The target was an Asp23/Gls24 family envelope stress response protein from Actinomycetes. Its binding site ran along an exposed strand and took in the neighboring helices and loops.

Target sequence: MSSINPQPHLIDGVDVPGVAEAVRACPGVADLDEGLAGSVVSYLPGSRVPGVRVDAERVTVQIRAQWGVPVAELGRHVRAAVSPLVGGRTVDVVVSDIDTPASDGADSPGAG

The starting 79-residue minibinder: PRRLRLNLIQREDMPPGSDYNPVAEKTDDGRYQLEVPASADLWFELDGNTVTLTIRFFNLDTGEIVTVTFTFTLDDDDQ

All structures here were computed rather than measured, so read every effect on binding as a prediction.

The binder's first two strands paired with the target's backbone between V93 and T100, while binder L42, F44 and L46 covered a patch around target W67 and V71. Each step made one or two swaps in the incumbent, the best design up to that point.

The first step combined I9V and Q10Y, and the variant was expected to bind more weakly than the start. In the binder's second strand, I9 had rested on target V94, while Q10 had lain against target V93 and hydrogen-bonded to the backbone of V71. The variant could not be placed reliably, so the contacts did not reveal which swap mattered.

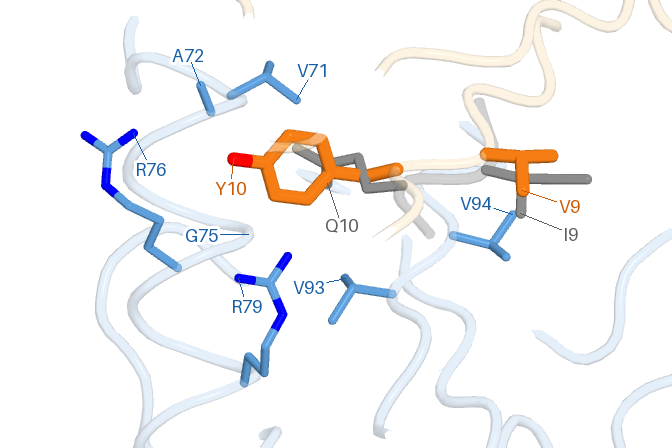
Q10Y and I9V, with old side chains in gray, new ones in orange, and target residues including V71, V93 and V94 in blue. Only one of the repeated predictions is pictured each time, with dashes for its possible hydrogen bonds; the text counts only contacts that most of the models share.

Next came L4H with A38Q, which hurt predicted binding. Binder L4 had met target I98 through both backbone and side chain, and loop residue A38 had touched target R79. A polar histidine may have suited the greasy I98 poorly, but no trustworthy complex emerged to check this.

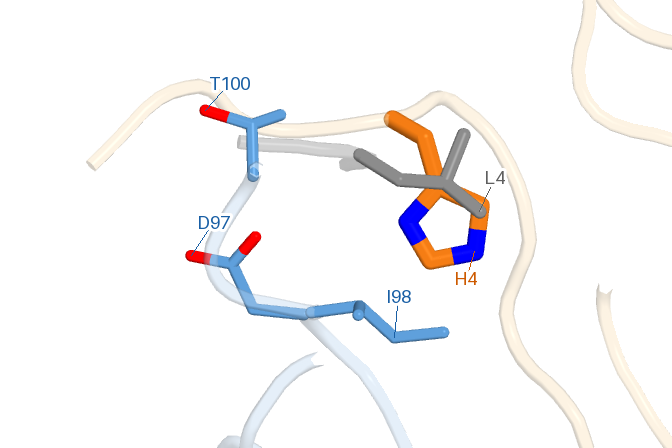
L4H beside target D97, I98 and T100.

P15E seemed to leave modeled affinity higher, and it entered the incumbent. Neither residue at this binder loop position kept contact with the target, and binder R5 lost its salt bridge to target D97. The contacts did not explain the gain.

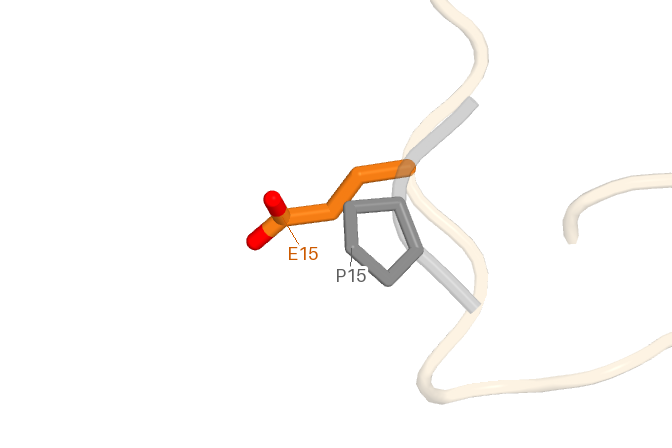
P15E, with no target residue near enough to draw.

As a result of Q79N, predicted affinity roughly held, and the incumbent stayed. Both amides, at the binder's C-terminus, lacked any lasting contact with the target.

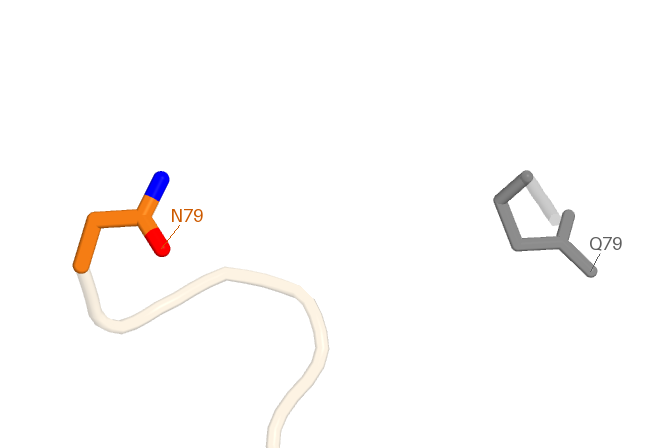
Q79N, with the old binder laid onto the new pose and no target residue in range.

Following L8A and L46K, the complex showed impaired binding in the model. Binder A8 kept the backbone bond to target V95, and K46, in the fifth strand, still lay against target W67 and P101 while adding T100. However, binder L42 lost touch with target A72. Both swaps removed a leucine, so a less hydrophobic interface was a plausible cause.

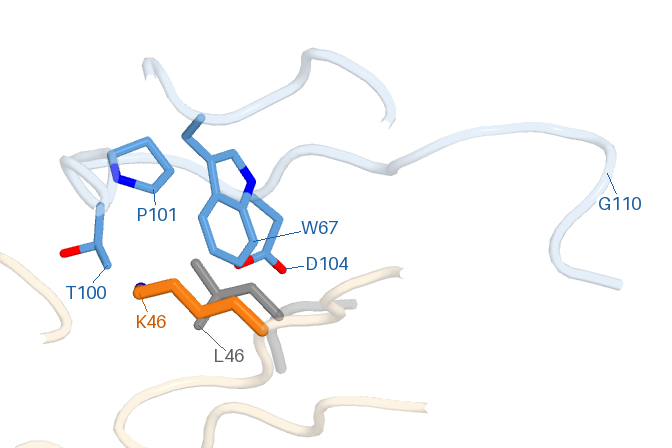
L46K with target residues including W67, T100 and P101.

When R5K and L42A were introduced, predicted binding improved greatly, and both were carried forward. Binder K5 formed a salt bridge with target D97, which the arginine had only grazed. In the fifth strand, L42 had leaned on target V71 and A72; A42 stayed against V71 and added a backbone-to-backbone hydrogen bond with it. Binder L6 and L8 also settled onto target I98 and V71, respectively, and the backbone of binder Q10 bonded to target R79. A smaller side chain may have let the chains draw closer, though neither swap was tested alone.

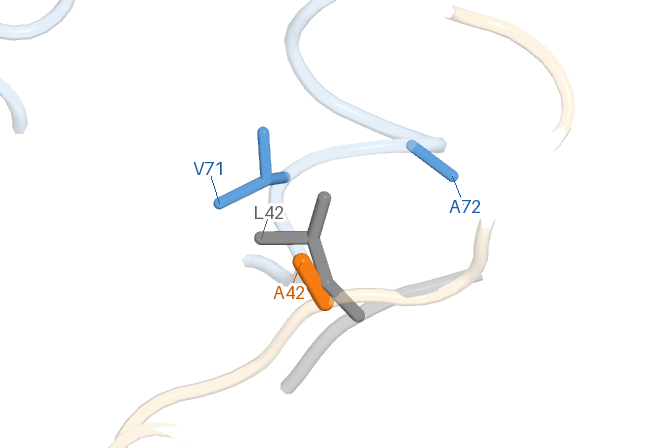
L42A next to target V71 and A72.

The L8E and F44Y variant was expected to bind far more weakly than the incumbent. Binder L8 had covered target V71, and F44 had nestled against target W67 and I98. The variant had no dependable placement, but burying a charge and a hydroxyl in this nonpolar patch would probably have been costly, since both must shed water.

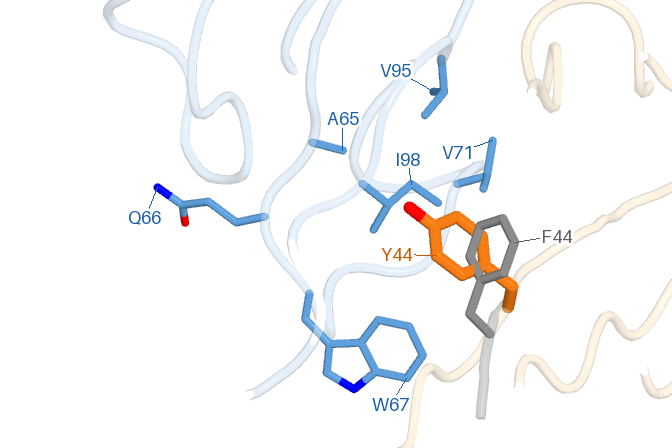
F44Y laid onto the earlier design's pose, with target residues including W67, V71 and I98.

Then there was K5G, which hurt modeled binding. The salt bridge to target D97 vanished, as did the backbone bonds from binder L4 and L6 to target I98 and S96, and L6's contact with I98. Binder A42 gained a backbone bond to target A72, apparently too little compensation. Flexible glycine may have loosened the strand pairing as well as removing the charge.

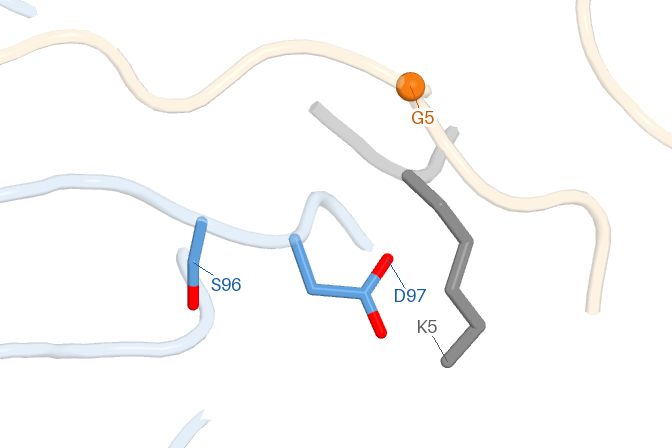
K5G opposite target S96 and D97.

Q33E with L74A appeared to leave computed affinity lower. Binder position 33, in the fourth strand, had no stable target contact either way, while trimming L74 in the seventh removed its contact with target T100. Binder Q10 also lost its bonds to target R79, and L6 left target I98. Either lost packing or the added charge could have contributed.

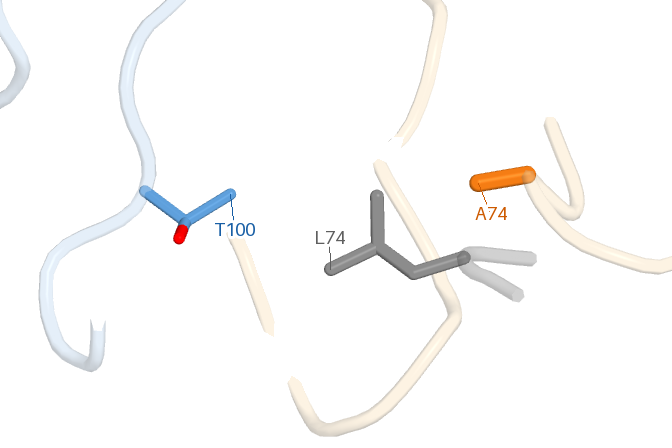
L74A shown with target T100.

As a result of L8I, predicted affinity decreased. Isoleucine kept the contacts with target V71 and V95, but nearby binder K5 and L6 lost their hold on target S96, D97 and I98. Branching closer to the backbone may have nudged that stretch out of place.

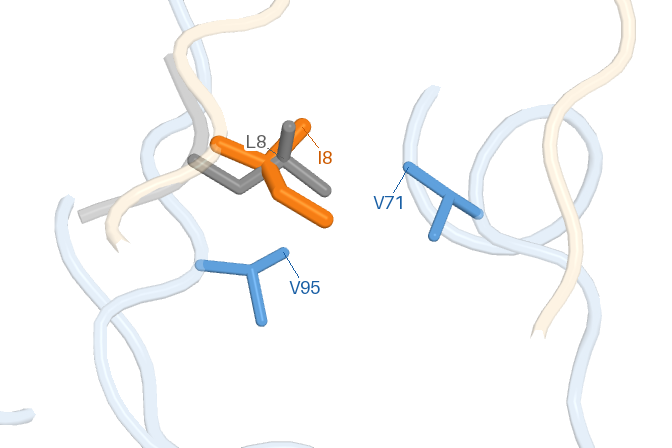
L8I with target V71 and V95.

Following E45I, modeled binding was impaired. Both side chains in this fifth-strand position merely brushed target W67. Binder L6 slipped off target I98, but the local contacts offered no clear explanation.

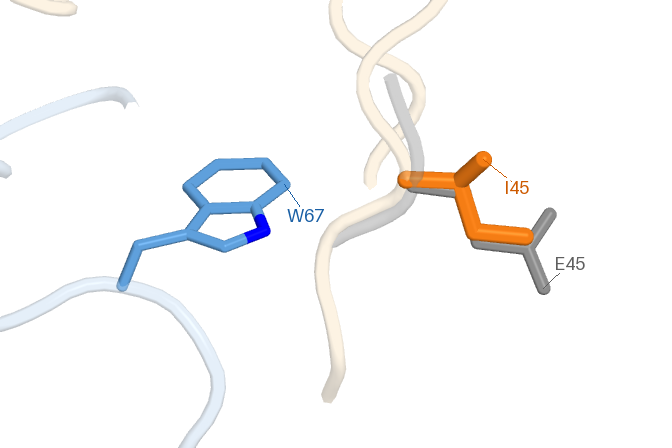
E45I near target W67.

With R31H and W43V introduced, predicted binding weakened sharply. In the binder's fourth strand, H31 rested on target L36, which arginine had only skimmed, while V43 lost the tryptophan's contact with target P70. Binder R2 and R3 also gave up contacts with target T100, R64 and D99. Aromatic rings stack well on proline, making the tryptophan's removal a reasonable but unproven suspect.

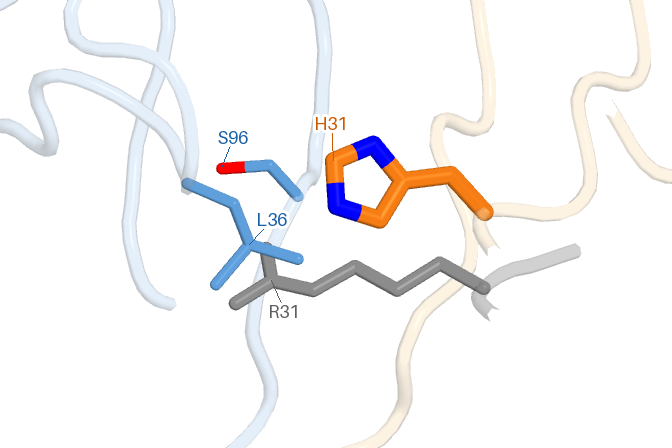
R31H alongside target L36 and S96.

The R31K variant was expected to bind about as tightly as the incumbent, and it was not kept. Lysine hydrogen-bonded to the backbone of target S96, while binder R2 lost bonds to target T100 and R3 moved off target R64. The gain and losses may have canceled.

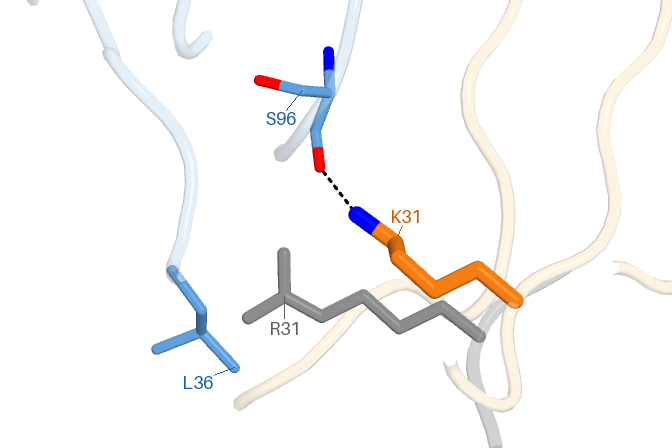
R31K alongside target L36 and S96.

Consider next K5R with Q10Y, which hurt predicted binding badly. Binder R5 failed to keep the salt bridge to target D97. Y10 retained the backbone pairing with target V93 and lay against A72 and G75, but lost glutamine's hydrogen bonds to target V71 and R79. Tyrosine had now appeared in two unfavorable variants, though never alone.

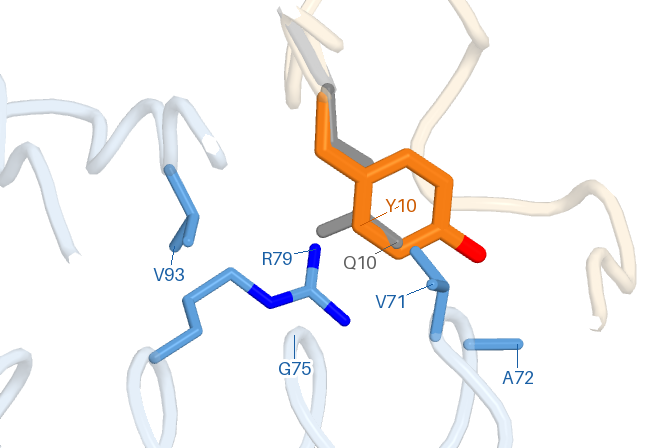
Q10Y among target V71, A72, G75, R79 and V93.

Q10F with L74V seemed to leave modeled affinity higher, and both joined the incumbent. Binder F10 kept the backbone bond to target V93 and exchanged the other hydrogen bonds for nonpolar contact with target V71, A72 and V95. Lacking tyrosine's hydroxyl, the ring may have fitted that hydrophobic spot more easily. Binder V74 scarcely reached target T100, and A42's packing on target V71 was lost, but binder R2, R31 and A38 gained contacts with target P101, L36 and R76, respectively. The credit could not be divided between the swaps.

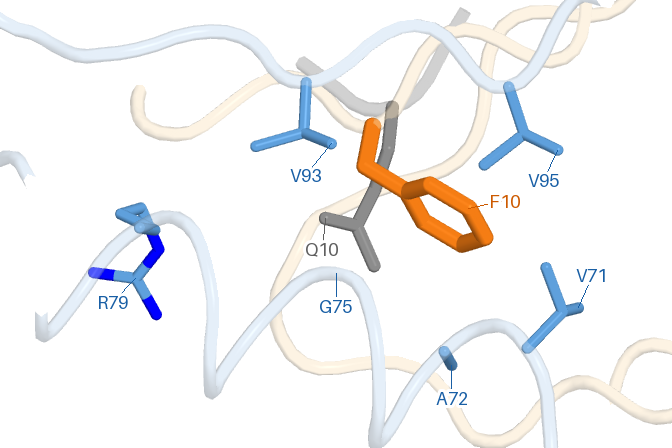
Q10F among target residues including V71, A72, V93 and V95.

As a result of F10M and A42Q, computed affinity fell. Binder M10 touched target G75 and V93 instead of the patch the ring had covered. Q42 pressed against target V71 and A72 without alanine's backbone bonds to them, and contacts with target L36, R76 and R79 were lost elsewhere. As with leucine, bulk at binder position 42 may have held the backbones apart.

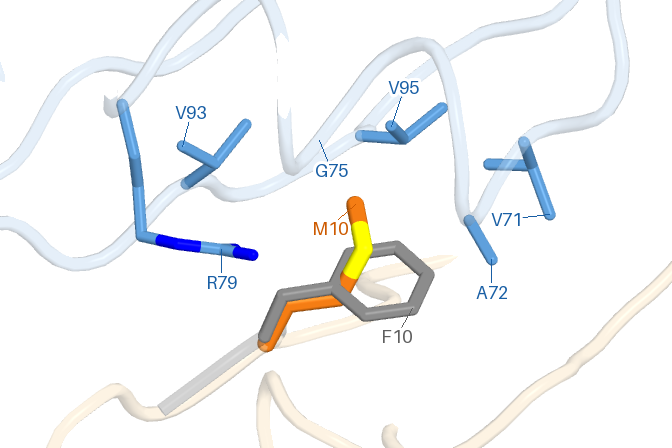
F10M among target residues including V71, G75, V93 and V95.

Following K5R and E12Q, predicted binding was essentially unchanged, so the incumbent stayed. Binder positions 5 and 12 lost their salt bridges to target D97 and R79, although Q12 preserved the loop's other contacts with target R79, T90, V91 and D92. Those bridges therefore looked dispensable here, which suggested that tyrosine was the larger problem in the earlier K5R pair.

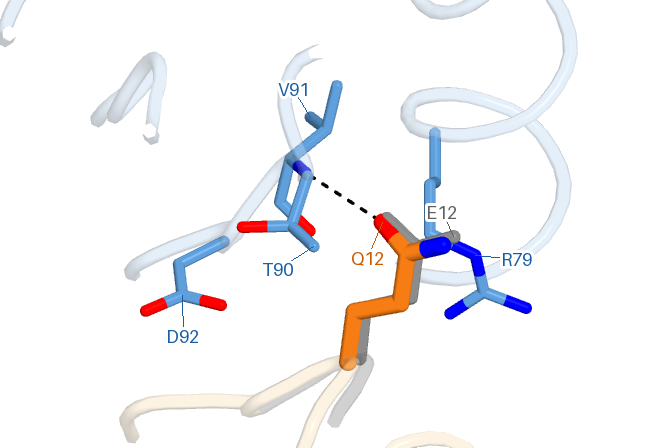
E12Q with target R79, T90, V91 and D92.

The best design overall carried R5K, Q10F, P15E, L42A and L74V. It had a confidently modeled interface and was predicted to bind far better than the start.

Final sequence: PRRLKLNLIFREDMEPGSDYNPVAEKTDDGRYQLEVPASADAWFELDGNTVTLTIRFFNLDTGEIVTVTFTFTVDDDDQ

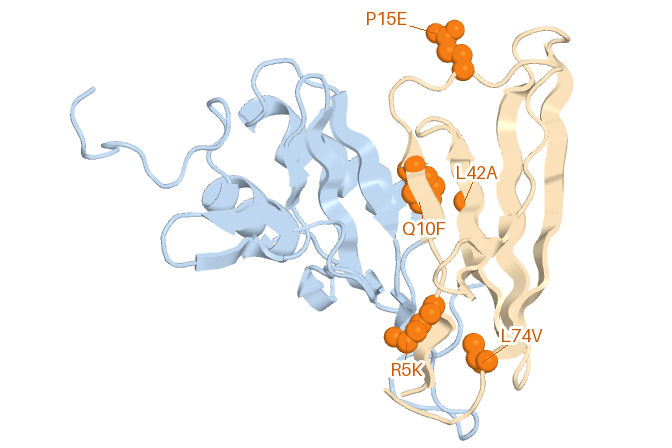
The whole final complex, with the target in pale blue, the binder in pale orange and side chains that differ from the start as orange spheres.

For this target, the predictions favored backbone pairing from binder positions 2, 4, 6, 8 and 10 to the target's V93–T100 stretch, supported by hydrophobic side chains. That meant leucines at 4 and 6 against target I98, leucine at 8 against V71, and phenylalanine at 10 against V71, A72 and V95. They also favored a small residue at binder position 42, where the backbone could bond to the target helix, with binder W43, F44 and L46 covering the surface around target P70 and W67.

At the edges, the favored design set binder R3 and K5 against target D97 and D99, and binder R11, D13 and D41 against target D92, R58 and R76, though not every salt bridge appeared necessary. The predictions argued against glycine at binder position 5 and isoleucine at 8 or 45. On the weaker evidence of paired swaps, they also discouraged tyrosine or methionine at 10, bulk at 42, losing the ring at 43, and polar or charged replacements at 4, 8, 44 and 46.